# Greasy patches and histidines: a minibinder for a DinB family protein

The site on this DinB family protein from an Anaerolineae bacterium posed a mixed chemical problem. Aliphatic and aromatic side chains lay beside basic residues and a group of histidines, so a binder had to cover nonpolar surface without leaving buried polar groups unpaired. All structures and outcomes here were computed by structure prediction, and none was measured in an assay.

Target sequence: MNTLPPYQYGSARTMVDLHGKYLQECLAVWKEAKDAKIALPETDHPGYQSMERLLGHIFNAARIYMVWMAQKLDLPDPKIDPIPPFEEIEEKADSYLAHLIEQWQTPLANIKPEQFGDQEYRSNWDVLYSIESMLEHAVMHPILHRVQLEELMEEQGKLEG

Starting binder, 92 residues: MLRLEITDGDEAVTYPIEPEEADAQVLAIAEALADQVDPMNAMDILSMMVNEALNEIEAHPEEYGDTTVEIPLEELQAQARAEQALEERFSR

In the starting model, the binder's first two helices lay against the target helix carrying Ile64 and Trp68, while its third helix and tail ran past target His45 and Leu144. Each step mutated the baseline, meaning the best design up to that point.

## 1. D35H

The D35H variant was predicted to bind about as well as the baseline, which stayed in place. Binder Asp35, in a loop, had only grazed target Asn124, and histidine found no steady partner. The position probably contributed little with either side chain.

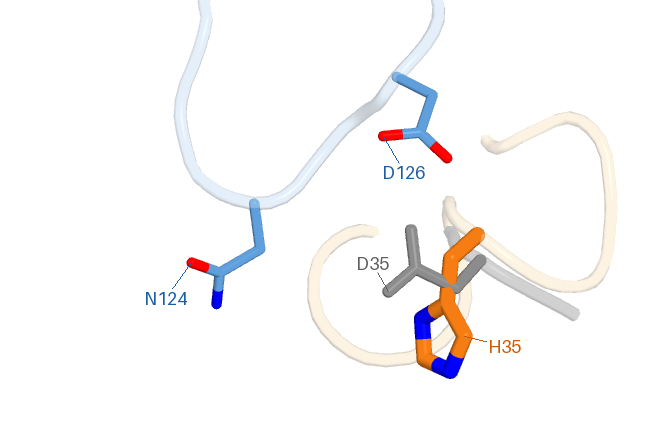
D35H near target Asn124 and Asp126, with the old side chain gray, the new one orange and target residues blue. Here and below, any dashes link polar atoms that lie close in one sampled model; the text goes by what most predictions agree on, which may be fewer bonds.

## 2. E83I

Against the target, E83I made for a worse predicted binder and was dropped. Glu83, in the binder's third helix, had packed against and hydrogen-bonded to target His45. Isoleucine kept the packing and reached target Tyr48, but could not form the bond. That bond had also vanished harmlessly in step 1, so its loss alone was an incomplete explanation.

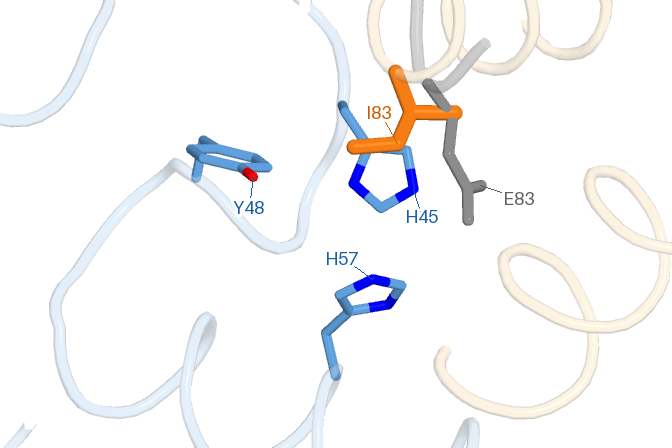
E83I beside target His45, Tyr48 and His57.

## 3. P39G

Predicted binding for P39G was on par with the baseline, and the mutation was not kept. Proline and glycine, early in the binder's second helix, both merely brushed target Tyr129. The proline's rigid ring seemed dispensable for the modelled interface.

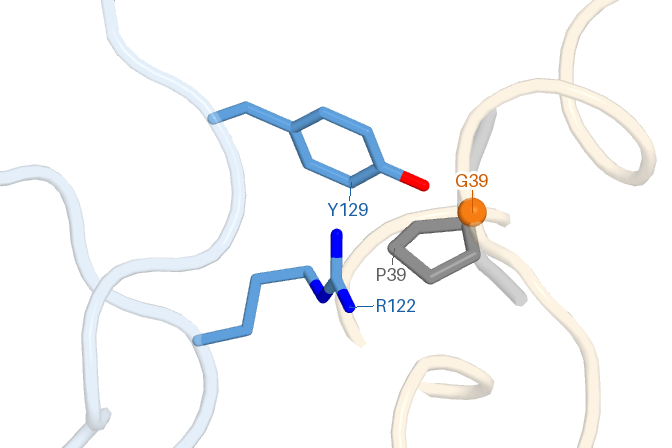
P39G near target Arg122 and Tyr129.

## 4. E75R/E83I/F90D

E75R/E83I/F90D was expected to leave the binder about as able to bind, so the baseline stood. In the binder's third helix, Arg75 lost the glutamate's marginal contact with target Asp44, and Ile83 again lay against target His45 and Tyr48. In the tail, Asp90 gave up the phenylalanine's packing on target Gln148 and Glu151. The contacts did not explain why this combination fared better than E83I alone.

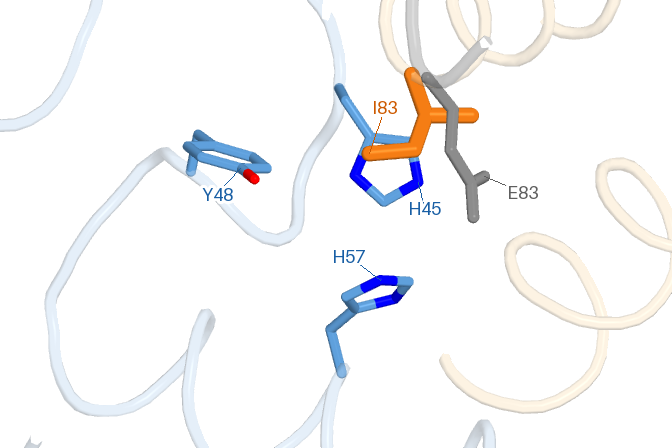
E83I, from the triple mutant, beside target His45, Tyr48 and His57.

## 5. M43F

Introducing M43F gave tighter predicted binding, and it became the baseline. Met43, in the binder's second helix, had rested on target Tyr65 and Trp68, whereas phenylalanine covered target Ile64 and Val67. Binder Met40 gained contact with target Ile64 and Tyr65, while binder Leu27 withdrew from Ile64 and Val67. A flat, rigid ring probably covered this aliphatic patch better, with the flexible methionine filling in beside it.

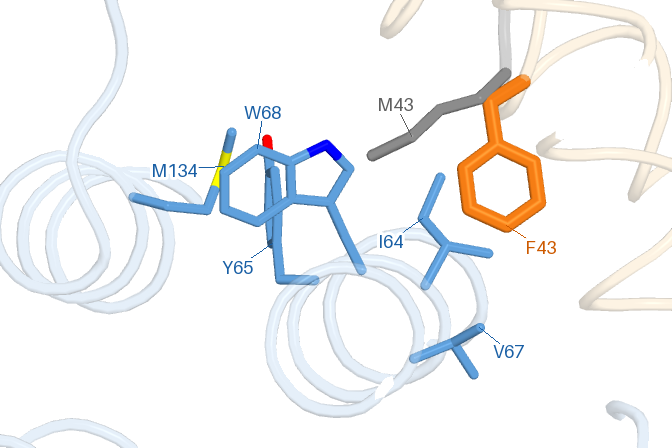
M43F among target Ile64, Tyr65, Val67, Trp68 and Met134.

## 6. M40L/E52Y/E83N

Predicted binding strength for M40L/E52Y/E83N was lower than for the baseline, and the set was discarded. The branched binder Leu40 kept target Tyr65 and Met134 and touched Tyr129, but lost Ile64 and Trp68. Binder Tyr52, also in the second helix, still packed on target Phe86 but had no charge for the salt bridge to Arg53. Binder Asn83 preserved the bond to target His45. The first two mutations were the likelier causes, though neither was isolated.

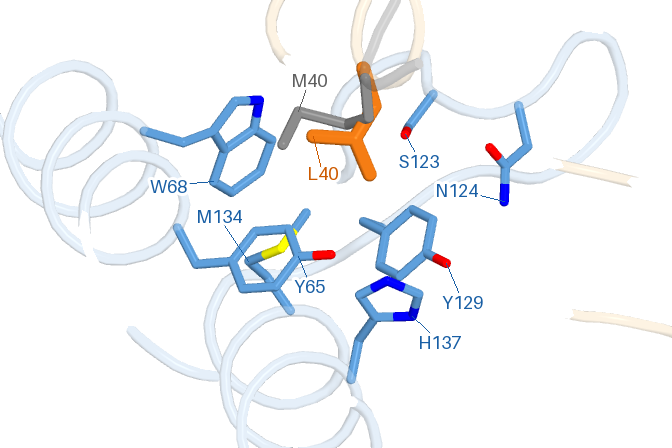
M40L near target Tyr65, Trp68, Tyr129 and Met134.

## 7. A34V/F43I/N51Q

The A34V/F43I/N51Q variant was a weaker predicted binder and was not retained. Val34, in a binder loop, picked up target Ser123. Binder Ile43 held target Ile64 but exchanged Val67 for Trp68. Binder Asn51 had packed on target Pro82 and hydrogen-bonded to the backbone of target Ile83, while the longer glutamine lay against target Arg63 instead. Losing the ring or the backbone bond could each have mattered.

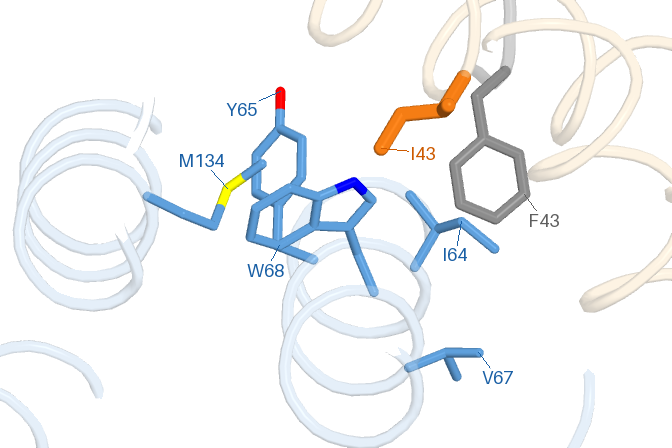
F43I among target Ile64, Tyr65, Val67 and Trp68.

## 8. E31A/F43Y/S91F

E31A/F43Y/S91F made for a worse binder in the prediction and was set aside. Ala31, in the binder's first helix, could not maintain the salt bridge to target Lys72. Binder Tyr43, like isoleucine before it, touched target Ile64 and Trp68 rather than Val67, perhaps because its hydroxyl suited the nonpolar patch poorly. Binder Phe91 met target Met140, where serine had touched Leu144. The separate effects remained unknown.

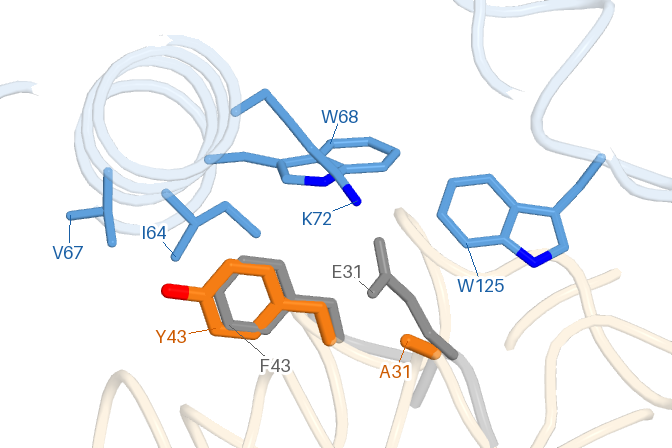
F43Y and E31A with target Ile64, Val67, Trp68 and Lys72.

## 9. L86E

Modelled binding for L86E was level with the baseline, which was retained. Leu86, at the end of the binder's third helix, had packed on target Pro41, Thr43 and Tyr48, and glutamate kept only Tyr48. Accepting a charge there suggested that the leucine's nonpolar contacts were worth little.

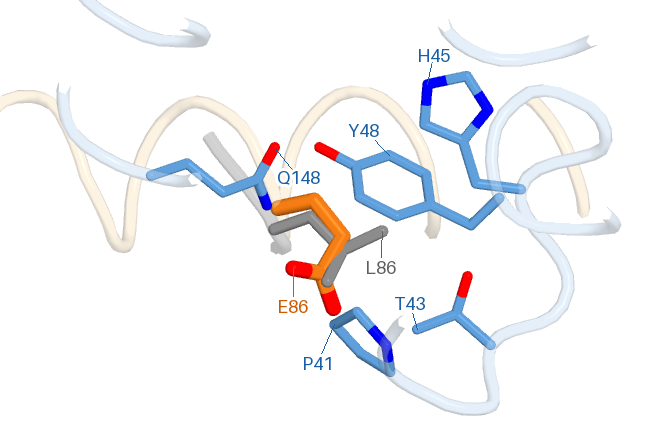
L86E near target Pro41, Thr43 and Tyr48.

## 10. E31D/L86A/E87G

E31D/L86A/E87G was expected to leave the binder better able to bind, and all three mutations were carried forward. Binder Asp31 kept the salt bridge to target Lys72. Binder Ala86 gave up the leucine's packing and made a backbone hydrogen bond to target Gln148, while Gly87 nearly let go of target Leu144.

The tail also rearranged. Binder Glu88 replaced Glu83 as the hydrogen-bond partner of target His45, and binder Phe90 left target Gln148 for Tyr65 and Tyr129. A smaller side chain followed by a flexible glycine may have allowed this path, but no mutation could be credited individually.

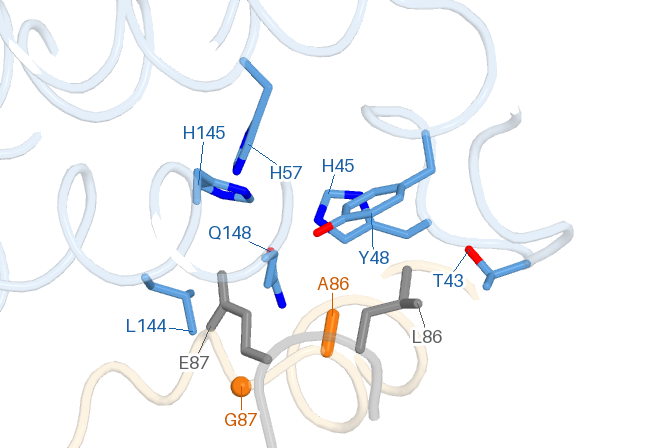
L86A and E87G near target His45, Tyr48, Leu144 and Gln148.

## 11. F90Q

Introducing F90Q gave looser predicted binding, so phenylalanine stayed. Binder Gln90 left target Tyr65 and Tyr129 for Leu144, and the bonds from binder Ala86 to target Gln148 and binder Glu88 to target His45 disappeared. The ring probably anchored the rearranged tail. Its removal had been tolerated within the step 4 combination, when it lay on a different surface.

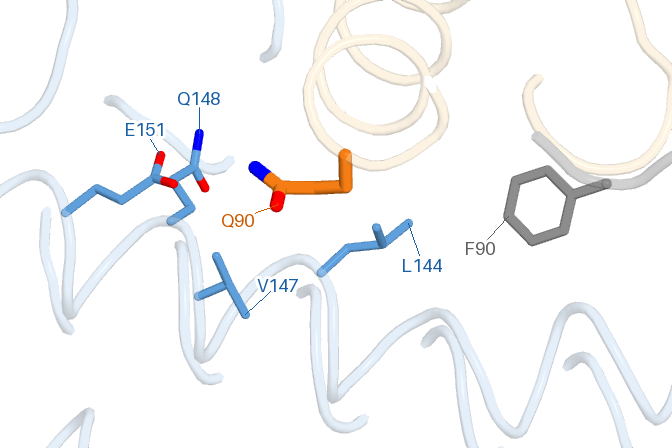
F90Q near target Leu144, Gln148 and Glu151, with the old binder laid onto the new pose.

## 12. A82G

Computed binding strength for A82G fell below the baseline, and alanine was kept. Its methyl group, on the binder's third helix, had packed against target Asp44 and His45, whereas glycine only skimmed His45. Binder Glu88 lost its bond to that histidine, and binder Phe90 slipped off target Tyr129. Glycine, a poor helix former, may have both removed packing and loosened the approach to the tail.

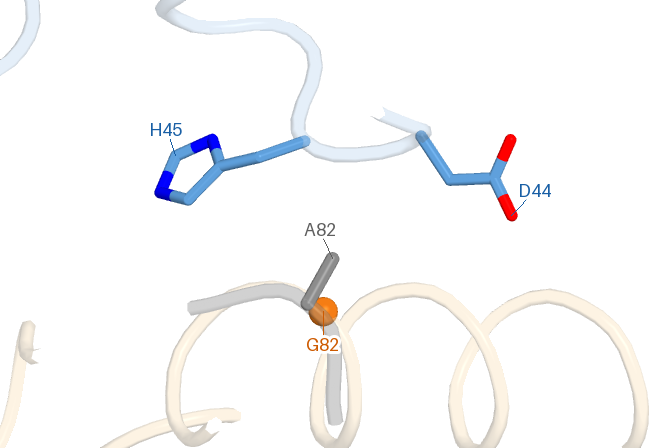
A82G beside target Asp44 and His45.

## 13. A12S/L27M/D44E

The A12S/L27M/D44E variant was predicted to be weaker than the baseline and was dropped. Position 12, on a binder strand, had no steady target contact either way. Binder Met27 added target Val67 to Trp68 and Gln71, and binder Glu44 kept the aspartate's bond to target His57 and packing on Ile64. These local contacts did not explain the decline, although binder Ala86 and Glu88 again lost their bonds to target Gln148 and His45.

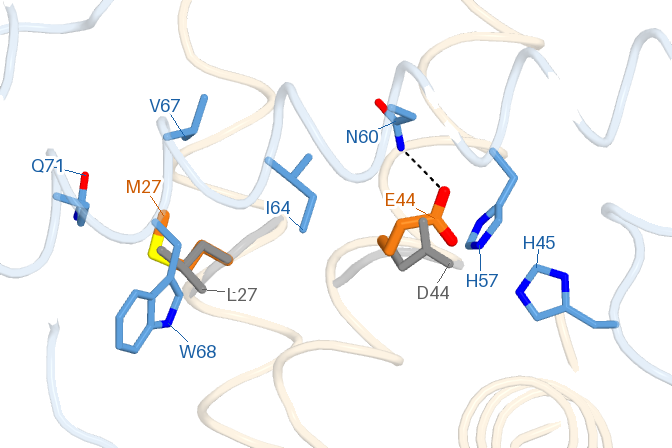
D44E and L27M with target His57, Ile64, Val67, Trp68 and Gln71.

## 14. D44Q/E52S/F90Y

D44Q/E52S/F90Y made for a far worse predicted binder and was discarded. Binder Gln44 actually broadened its contacts, bonding to target His57 and Asn60 and packing on Ala61 and Ile64. Binder Ser52, however, lost both the salt bridge to target Arg53 and the packing on Phe86. Binder Tyr90 abandoned the target tyrosines for Leu144 and Gln148. Losses at separate sites may have compounded, outweighing any local gain.

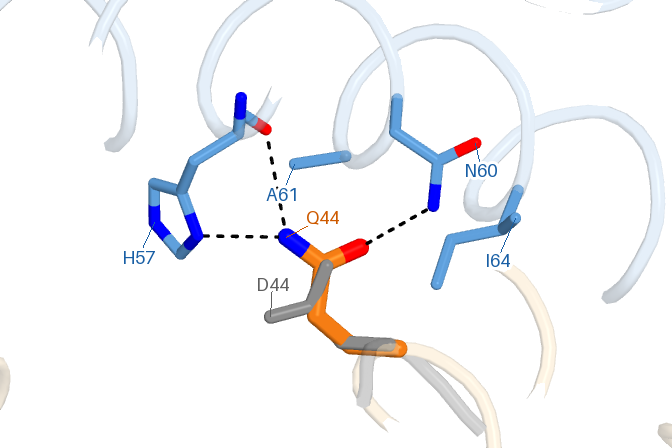
D44Q among target His57, Asn60, Ala61 and Ile64.

## 15. M48A

Predicted binding for M48A was weaker than the baseline's, so methionine remained. From the binder's second helix, Met48 had spanned target Gly56, His57, Asn60, Ile83 and Phe86, while alanine scarcely reached Asn60. Emptying this pocket was the likely cost, and binder Phe90 also left the target tyrosines.

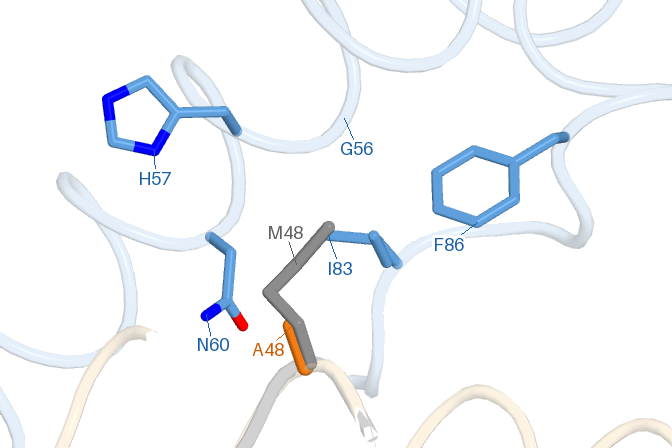
M48A among target Gly56, His57, Asn60, Ile83 and Phe86.

## 16. M48E

M48E was expected to leave the binder less able to bind, and it was not kept. Binder Glu48 hydrogen-bonded to target His57 and touched Asn60, but lost Gly56, Ile83 and Phe86. Binder Asp44 meanwhile lost its own bond to His57. Together with M48A, this suggested that the pocket needed nonpolar bulk as well as length.

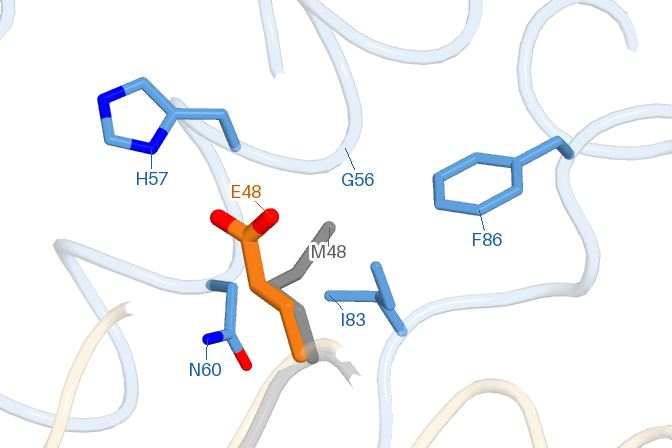
M48E among target Gly56, His57, Asn60, Ile83 and Phe86.

## What the target wanted

The best design came from step 10 and carried E31D/M43F/L86A/E87G. It was predicted to bind far better than the starting design, with a confidently modelled interface.

Final binder: MLRLEITDGDEAVTYPIEPEEADAQVLAIADALADQVDPMNAFDILSMMVNEALNEIEAHPEEYGDTTVEIPLEELQAQARAEQAAGERFSR

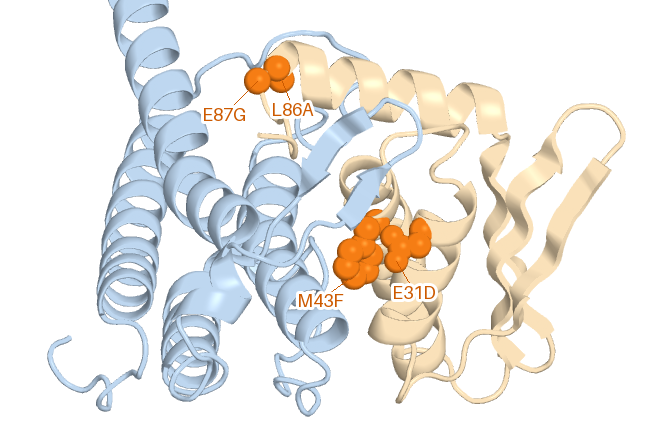
The final complex, with the target pale blue, the binder pale orange and side chains that differ from the start as orange spheres.

The predictions favored a nonpolar core on the binder's second helix. Single mutations supported phenylalanine at 43, over target Ile64 and Val67, and methionine at 48, reaching target Ile83 and Phe86. Binder Met40 and Leu27 covered target Trp68, though they were varied only in combinations.

Around that core, the favored design placed acids at binder 31 and 52, opposite target Lys72 and Arg53. Binder Asp44 bonded to target His57, and binder Asn51 to the backbone of target Ile83. These preferences also rested on combined mutations. Binder Asp23 paired with target Arg63 but was never varied.

Toward the tail, the predictions favored binder Ala82 against target His45, small residues at 86 and 87 as part of the step 10 set, and Phe90 against target Tyr65 and Tyr129. This arrangement set binder Glu88, itself never mutated, among target His45, His57, His141 and His145, whose rings offered hydrogen bonds to its carboxylate.

The predictions argued against a small or acidic residue at binder 48, glycine at 82 and glutamine at 90, and less directly against removing the flanking acids. The tail appeared especially sensitive, since every weaker variant after step 10 disturbed some of its contacts, even when the mutations lay elsewhere.